# Side-chain swaps in a minibinder against a ribonuclease P protein

The target was the ribonuclease P protein component from Candidatus Wolfebacteria.

Target sequence: MLAKKYRLQIQNWLKNKNKRIISRRSDFFIIRMSANDLFFSRFGVIISAKVSKSAVKRNRIKRIIYDFIRLNKFNEIKGNDVAITVLPAIAKLDKNEIEKELKNVITFQHIFI

Starting binder sequence: QSEFKELIENDPLFNFAFQIYVENNGGSASEAESFAKKMGDSEWAEAEKFVLDLVAQLEADDQ

Structure prediction before any mutation:
């Protein structure tokens, strides 16, 4: 599970009107990124009832994503605040497929260079 | 009239949550206003429930 210091607080993040947001999308995620002045990156996962009405399932998907970020050390890359929106199509995917698709969208965007 | 539509326009968290609603329904955040103009009463009721739930979730996560 990703530690709290690496979790992006979305309401606070939205208060900075001057930040520049870069967006990338796939069938399963929309990734919004902005620069921060930290030596690490922060991640927020946004998942709605449209993905699943089950809070248990939504929390499970959230844990899969946060654990993937931690295990691949994406939070240790400096300078990024990242908001990950989960789209309803994710409901068709198992854990391995979720991880594969997340890796594709993160790597393809070059957000960590 | 809807107080909800005013919140979307004026509150950053409600605006963001509505962008997520649009994205979850096949639209683009950059086209959210155009998407909204095509929404009927049932879509607006669905959007209000979606956005209120998501706003509450995001506020709780920031605790």
């Amino acid at each position: 599970m990703l530690a709290k210091k690496y979790r992006l607080q979305i309401q606070n993040w939205l208060k900075n009107k001057n930040k520049r947001i870069i967006s990338r999308r796939s069938d399963f995620f929309i990734i919004r990124m902005s620069a921060n002045d930290l030596f690490f990156s922060r991640f927020g996962v946004i998942i709605s009832a449209k993905v699943s009405k089950s809070a248990v399932k939504r929390n499970r998907i959230k844990r899969i994503i946060y654990d993937f970020i931690r295990l691949n050390k994406f939070n240790e890359i400096k300078g990024n605040d990242v908001a990950i929106t989960v789209l309803p199509a994710i409901a068709k995917l198992d854990k391995n497929e979720i991880e594969k698709e997340l890796k594709n969208v993160i790597t393809f965007q070059h957000i960590f260079i | 009239q809807s107080e909800f539509k005013e919140l979307i326009e004026n509150d950053p968290l409600f605006n963001f949550a509505f962008q997520i609603y649009v994205e979850n329904n096949g639209g683009s955040a950059s086209e959210a206003e155009s998407f909204a103009k095509k929404m009927g009463d049932s879509e607006w009721a669905e959007a209000e429930k979606f956005v209120l739930d998501l706003v509450a979730q995001l506020e709780a996560d920031d605790q």

All structures and outcomes described here were computed rather than measured, and real binding may differ from these predictions.

## G27→V

The G27→V candidate's predicted grip on the target was about as tight as before. Glycine and valine alike only grazed target R25 from this binder loop, so the added side chain apparently found little to hold. The starting sequence remained the working design.

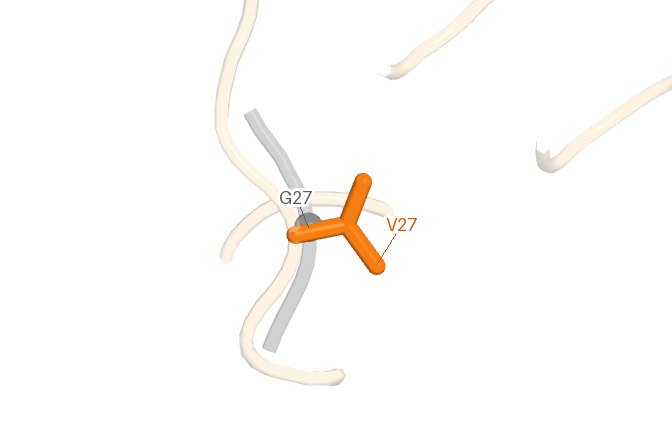
G27→V, with the old side chain in gray and the new in orange; target residues, blue in close-ups, are too distant to be drawn here. Only one of the repeated predictions is pictured each time, with dashes for its possible hydrogen bonds; the discussion ignores those that don't recur across predictions.

## I20→Y and D62→Q

Swapped into the working design, I20→Y and D62→Q impaired predicted binding. In helix 2, tyrosine kept isoleucine's contact with target T85 and added hydrogen bonds to the target backbone at I46, S48 and V86. In helix 4, glutamine bonded to target N12 but gave up aspartate's hydrogen bonds to Q9, I10 and Q11. Binder F16 also lost touch with target I10 and W13. The losses may have outweighed the gains, though neither swap could be blamed alone. Both were dropped.

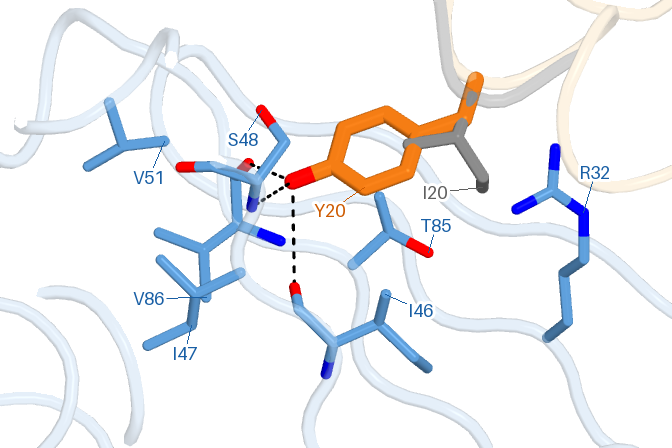
I20→Y among target residues including I46, S48, T85 and V86.

## E23→D

The binder next received E23→D, and the computed outcome was essentially no change. Like glutamate, aspartate in helix 2 lay against target I30 and formed a salt bridge with R32, and it added another with target R25. The shorter acid seemed an adequate substitute, but it was not adopted.

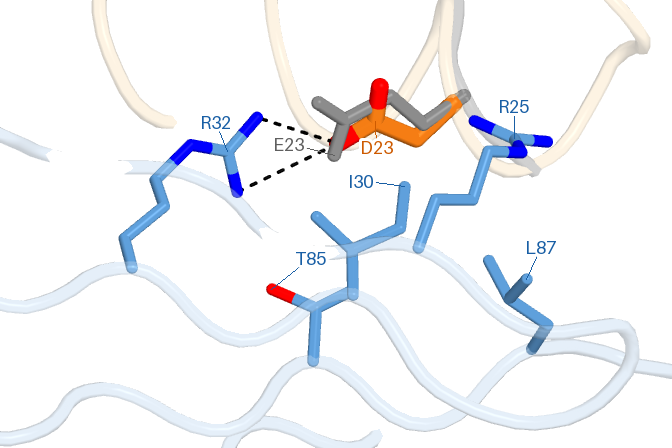
E23→D with target R25, I30, R32, T85 and L87.

## F16→D

The F16→D candidate's modelled hold was far looser than the working design's. From helix 2, phenylalanine had nestled among target I10, W13, L14, R32 and I46. With aspartate, the binder could not be placed reliably. A small charged group is costly to bury, which probably made it a poor match for this largely hydrophobic patch.

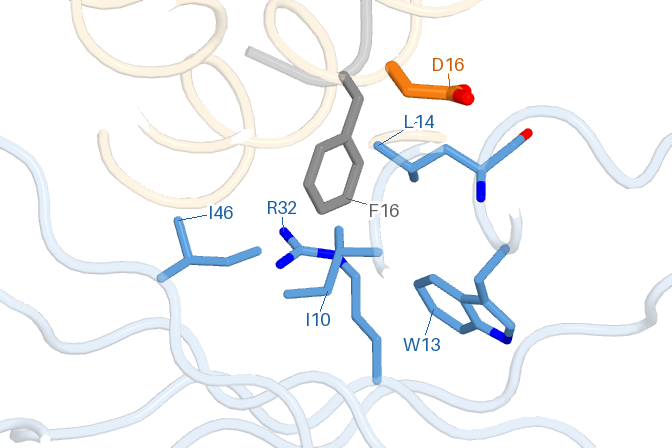
F16→D with target I10, W13, L14, R32 and I46.

## L13→E and E59→H

Introduced together, L13→E and E59→H did not appreciably alter predicted binding. Glutamate in helix 2 kept leucine's contact with target Q11 and added a hydrogen bond. Histidine in helix 4 also bonded to Q11, which binder E59 had only brushed. Binder D62, however, lost its hydrogen bonds to target Q9 and I10, perhaps cancelling the gains. Neither swap was retained.

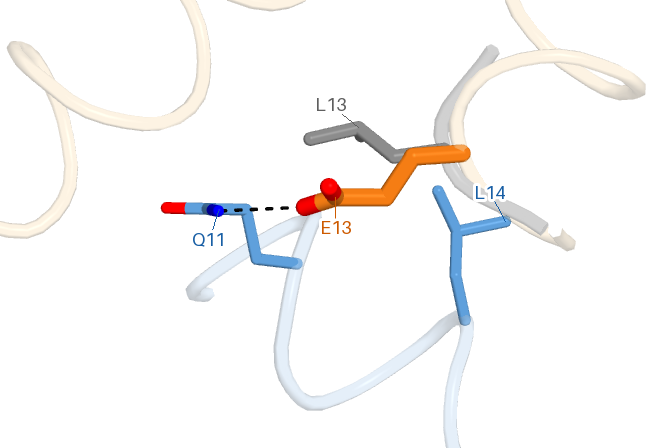
L13→E beside target Q11 and L14.

## F16→P

Another candidate carried F16→P, and the predicted result was a steep decline. No dependable bound arrangement emerged. Proline could hardly cover the target surface around I10, W13 and L14 as phenylalanine had, and its lack of a backbone amide hydrogen may also have disturbed helix 2.

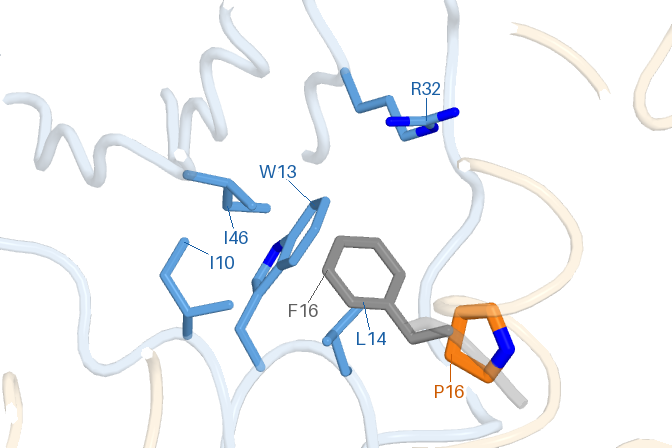
F16→P with target I10, W13, L14, R32 and I46.

## P12→W

With P12→W, the binder's expected grip was looser than before. Proline in helix 2 had scarcely reached target L14, whereas tryptophan lay against Q11, L14 and K15. Meanwhile, binder F16 lost its contact with target W13. The bulky ring may have gained surface at the expense of its neighbor's fit, and proline stayed.

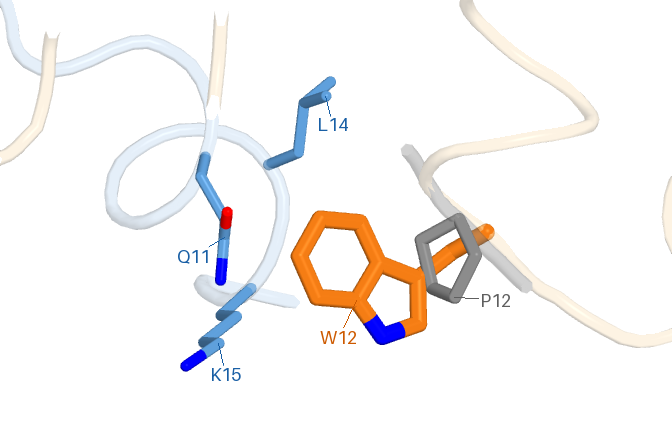
P12→W beside target Q11, L14 and K15.

## E23→N and Q57→E

Placed in the working design, E23→N and Q57→E severely impaired modelled binding. Binder E23 had paired with target R32, and Q57 in helix 4 had hydrogen-bonded to the backbone of target I47. The new complex was too uncertain for contacts to be read. Loss of the salt bridge was a plausible cause, although this candidate could not separate the swaps. Both were discarded.

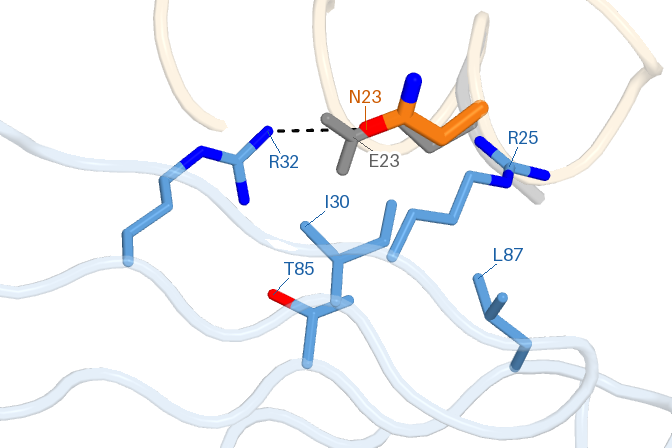
E23→N with target R25, I30, R32, T85 and L87.

## E23→Q

A single swap, E23→Q, brought a large decline in predicted binding. The binder no longer had a trustworthy placement on the target. Glutamine is close to glutamate in size but cannot form its salt bridge with target R32. Since aspartate had been tolerated, negative charge appeared to matter more than length at this position.

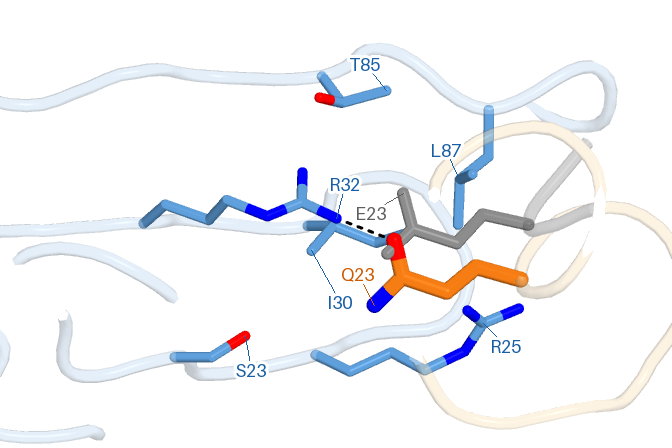
E23→Q among target residues including R25, I30 and R32.

## E59→K

The E59→K candidate was predicted to grip the target more tightly. Lysine in helix 4 rested against target Q11, which glutamate had only skimmed, and binder N24 gained a hydrogen bond to target S48. Lysine's long hydrocarbon stem may have supplied useful packing. Contact with Q11 was not a full explanation, however, since histidine had also made it in a pair that brought no net gain. This candidate became the working design.

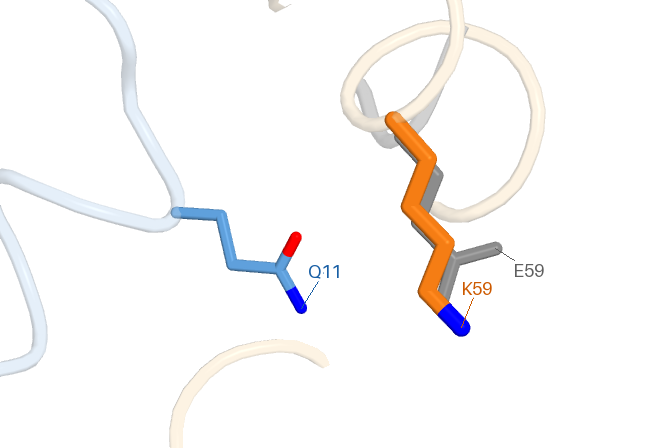
E59→K beside target Q11.

## F16→V

Swapped into the new working design, F16→V greatly weakened computed binding. Valine retained only target L14, losing I10, W13, R32 and I46. Binder P12 now met target L14, and binder Q19 bonded to target R32, but these additions did not compensate. Valine was probably too short for the patch, and its branching next to the backbone is also unfavorable in a helix.

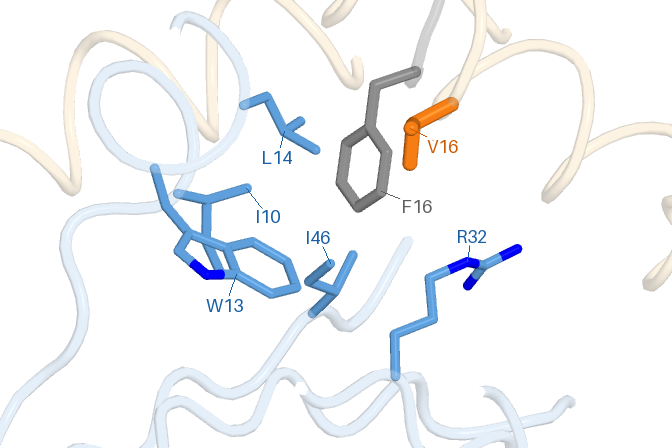
F16→V with target I10, W13, L14, R32 and I46.

## L13→Q

The binder was then given L13→Q, with little consequence for predicted binding. Glutamine preserved leucine's contact with target Q11, bonded to that residue's backbone and reached target L14. The new hydrogen bond may merely have repaid the cost of drawing a polar group out of water. Leucine was kept.

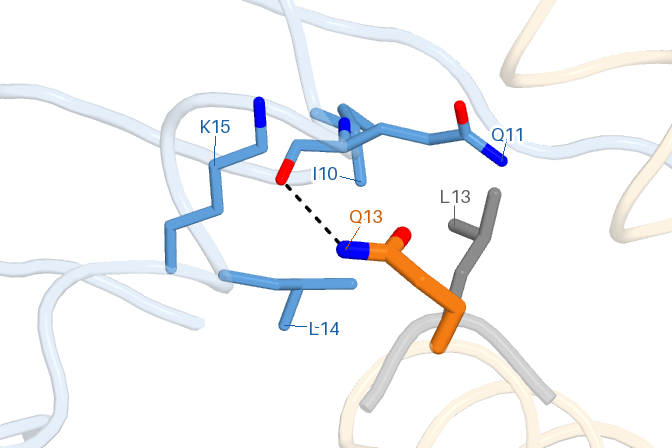
L13→Q with target I10, Q11, L14 and K15.

## N24→V

The N24→V candidate's modelled hold was tighter than before. Asparagine in helix 2 had touched target P88 and hydrogen-bonded to S48. Valine gave up that bond and sat against both K50 and P88 of the target. A nonpolar side chain plausibly suited the proline ring and the lysine's hydrocarbon stem better than an amide did. The swap was carried forward alongside E59→K.

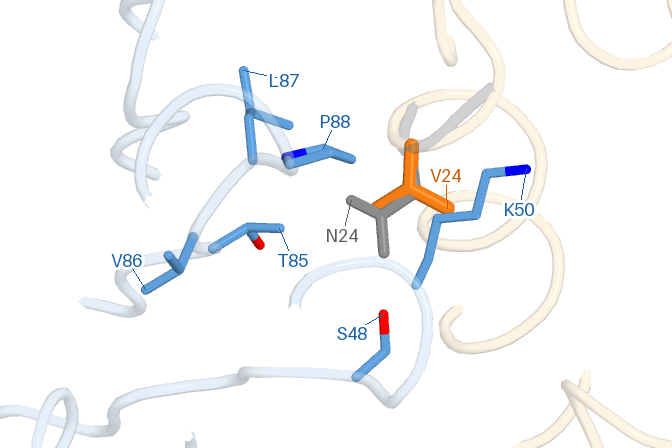
N24→V among target residues including S48, K50 and P88.

## F16→L and L58→I

Added to the working design, F16→L and L58→I boosted predicted binding. Leucine kept target L14 and R32 but relinquished I10, W13 and I46. In helix 4, isoleucine preserved the contact with target I10 and added I46. Elsewhere, binder L13 met target L14, binder L54 met target S48, and binder Q19 hydrogen-bonded to target R32.

The two helices seemed to share the hydrophobic patch differently, with leucine at position 16 offering more reach than valine had. Neither swap was tested alone, so the credit belonged to the pair, and both entered the working design.

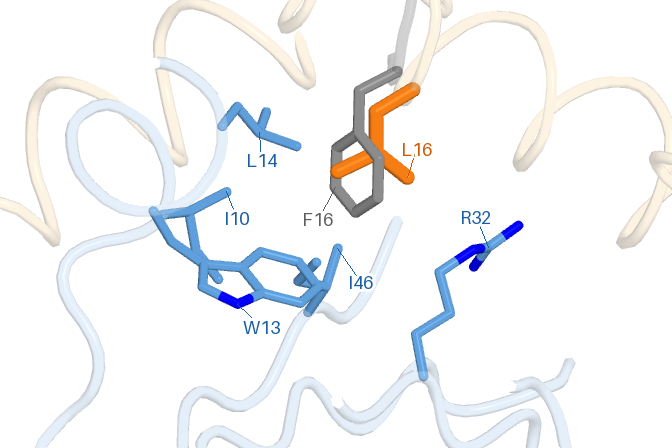
F16→L with target I10, W13, L14, R32 and I46.

## D53→F

The next swap was D53→F, and computed binding stayed about the same. Aspartate in helix 4 had made only glancing contact with target A49, while phenylalanine leaned on both A49 and R58. This site may have been too exposed to reward an aromatic ring, and the swap was left out.

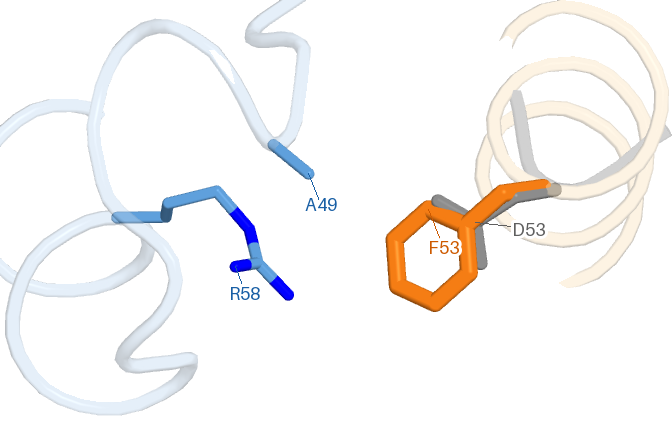
D53→F beside target A49 and R58.

## Q19→E and D53→W

With Q19→E and D53→W, the expected grip was neither clearly tighter nor looser. Glutamate in helix 2 turned a hydrogen bond with target R32 into a salt bridge, and tryptophan spread over target S48, A49 and R58. Contacts were lost between binder L54 and target S48, and between binder D62 and target I10. Gains and losses possibly balanced, and the working design was unchanged.

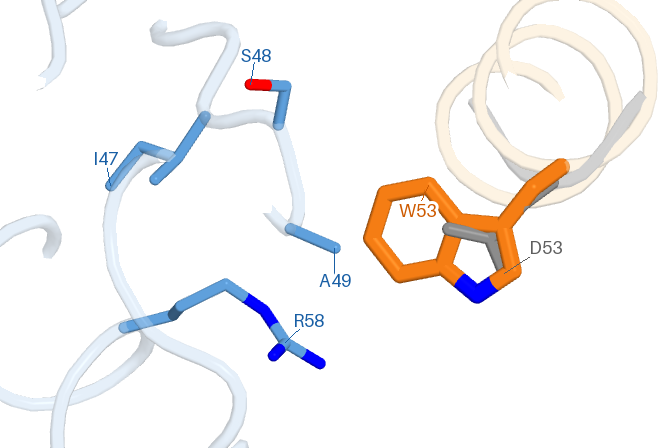
D53→W with target I47, S48, A49 and R58.

## G27→P and L54→V

Made together, G27→P and L54→V impaired modelled binding. The loop glycine had by now formed a hydrogen bond from its backbone to target R25, which proline lost. In helix 4, valine hardly reached target I46 and S48, against which leucine had rested. Either the stiffer loop or the shorter side chain could have been responsible, and neither was kept.

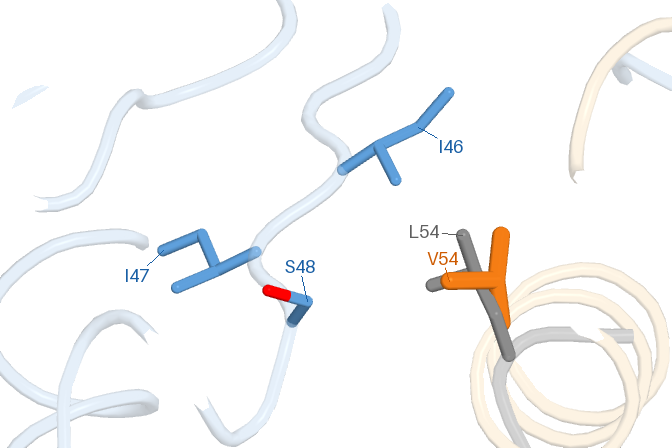
L54→V beside target I46, I47 and S48.

## F50→N

A further candidate carried F50→N, with no clear change in predicted binding. Phenylalanine in helix 4 had lain against target S48, whereas asparagine touched target K50. Binder E46 gained a salt bridge to that lysine, and binder Q57 a hydrogen bond to target K62. These polar contacts may have made up for the missing ring, but the swap was not adopted.

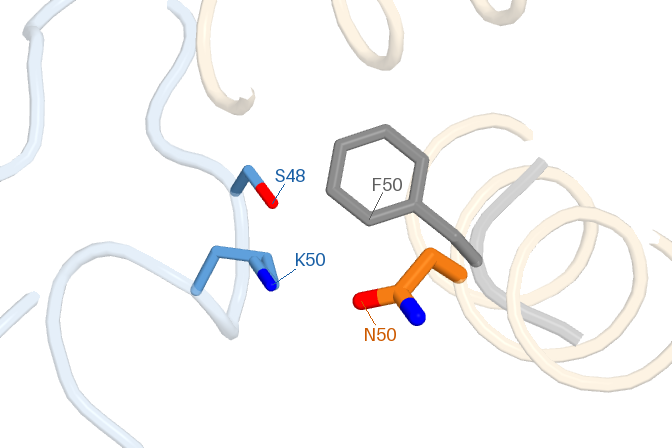
F50→N beside target S48 and K50.

## Q57→E

The Q57→E candidate's computed grip was much the same as before. Glutamine at this stage only brushed target I47 and R58, while glutamate formed salt bridges with target R58 and K62. Competition from water may have limited their value, and glutamine stayed. Although the surrounding design had changed, this result pointed to E23→N as the likelier source of the earlier pair's decline.

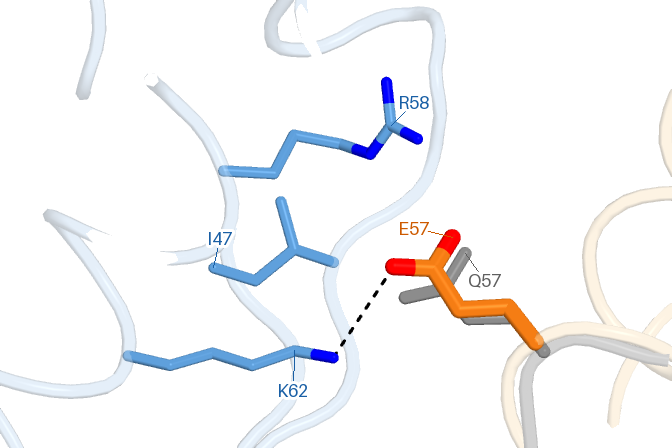
Q57→E with target I47, R58 and K62.

## The design with F16→L, N24→V, L58→I and E59→K

The best design overall combined F16→L, N24→V, L58→I and E59→K. It was predicted to bind far better than the starting sequence, and its interface was modelled with confidence.

Final binder sequence: QSEFKELIENDPLFNLAFQIYVEVNGGSASEAESFAKKMGDSEWAEAEKFVLDLVAQIKADDQ

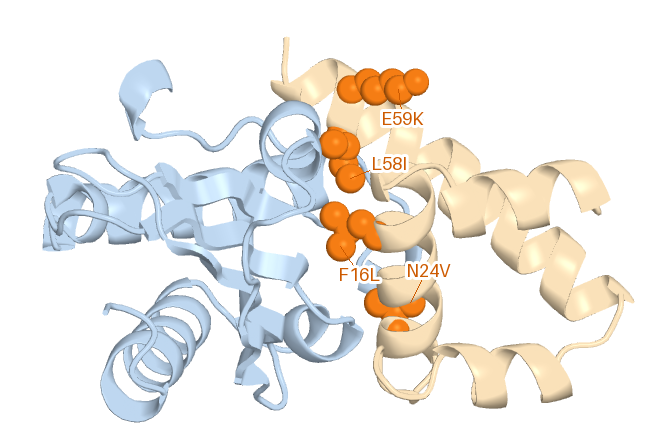
The final complex, with the target in pale blue, the binder in pale orange and the side chains that differ from the start as orange spheres.

Taken together, the predictions favored a binder whose helices 2 and 4 jointly covered the target's hydrophobic surface around I10, L14 and I46. Binder position 16 needed a sizeable nonpolar side chain, either phenylalanine or, better, leucine accompanied by isoleucine at 58. Position 23 needed an acid facing target R32, with glutamate and aspartate serving about equally. Valine was preferred to asparagine at 24, against target K50 and P88, and lysine to glutamate at 59, beside target Q11.

Binder I20 and L54 also rested on target I46, D62 bonded to the target backbone at I10 and Q11, and G27 bonded to target R25. The predictions supported keeping these binder residues, although each was tested only in a paired swap.

The changes to avoid, on this computed evidence, were aspartate, proline or valine at binder position 16, a neutral amide at 23 and tryptophan at 12. Aromatic rings at 53 and extra polar contacts from 13, 19 or 57 brought no clear benefit in the candidates that carried them. Matching the size and charge of a few central side chains to the target appeared to count for more than adding contacts around them.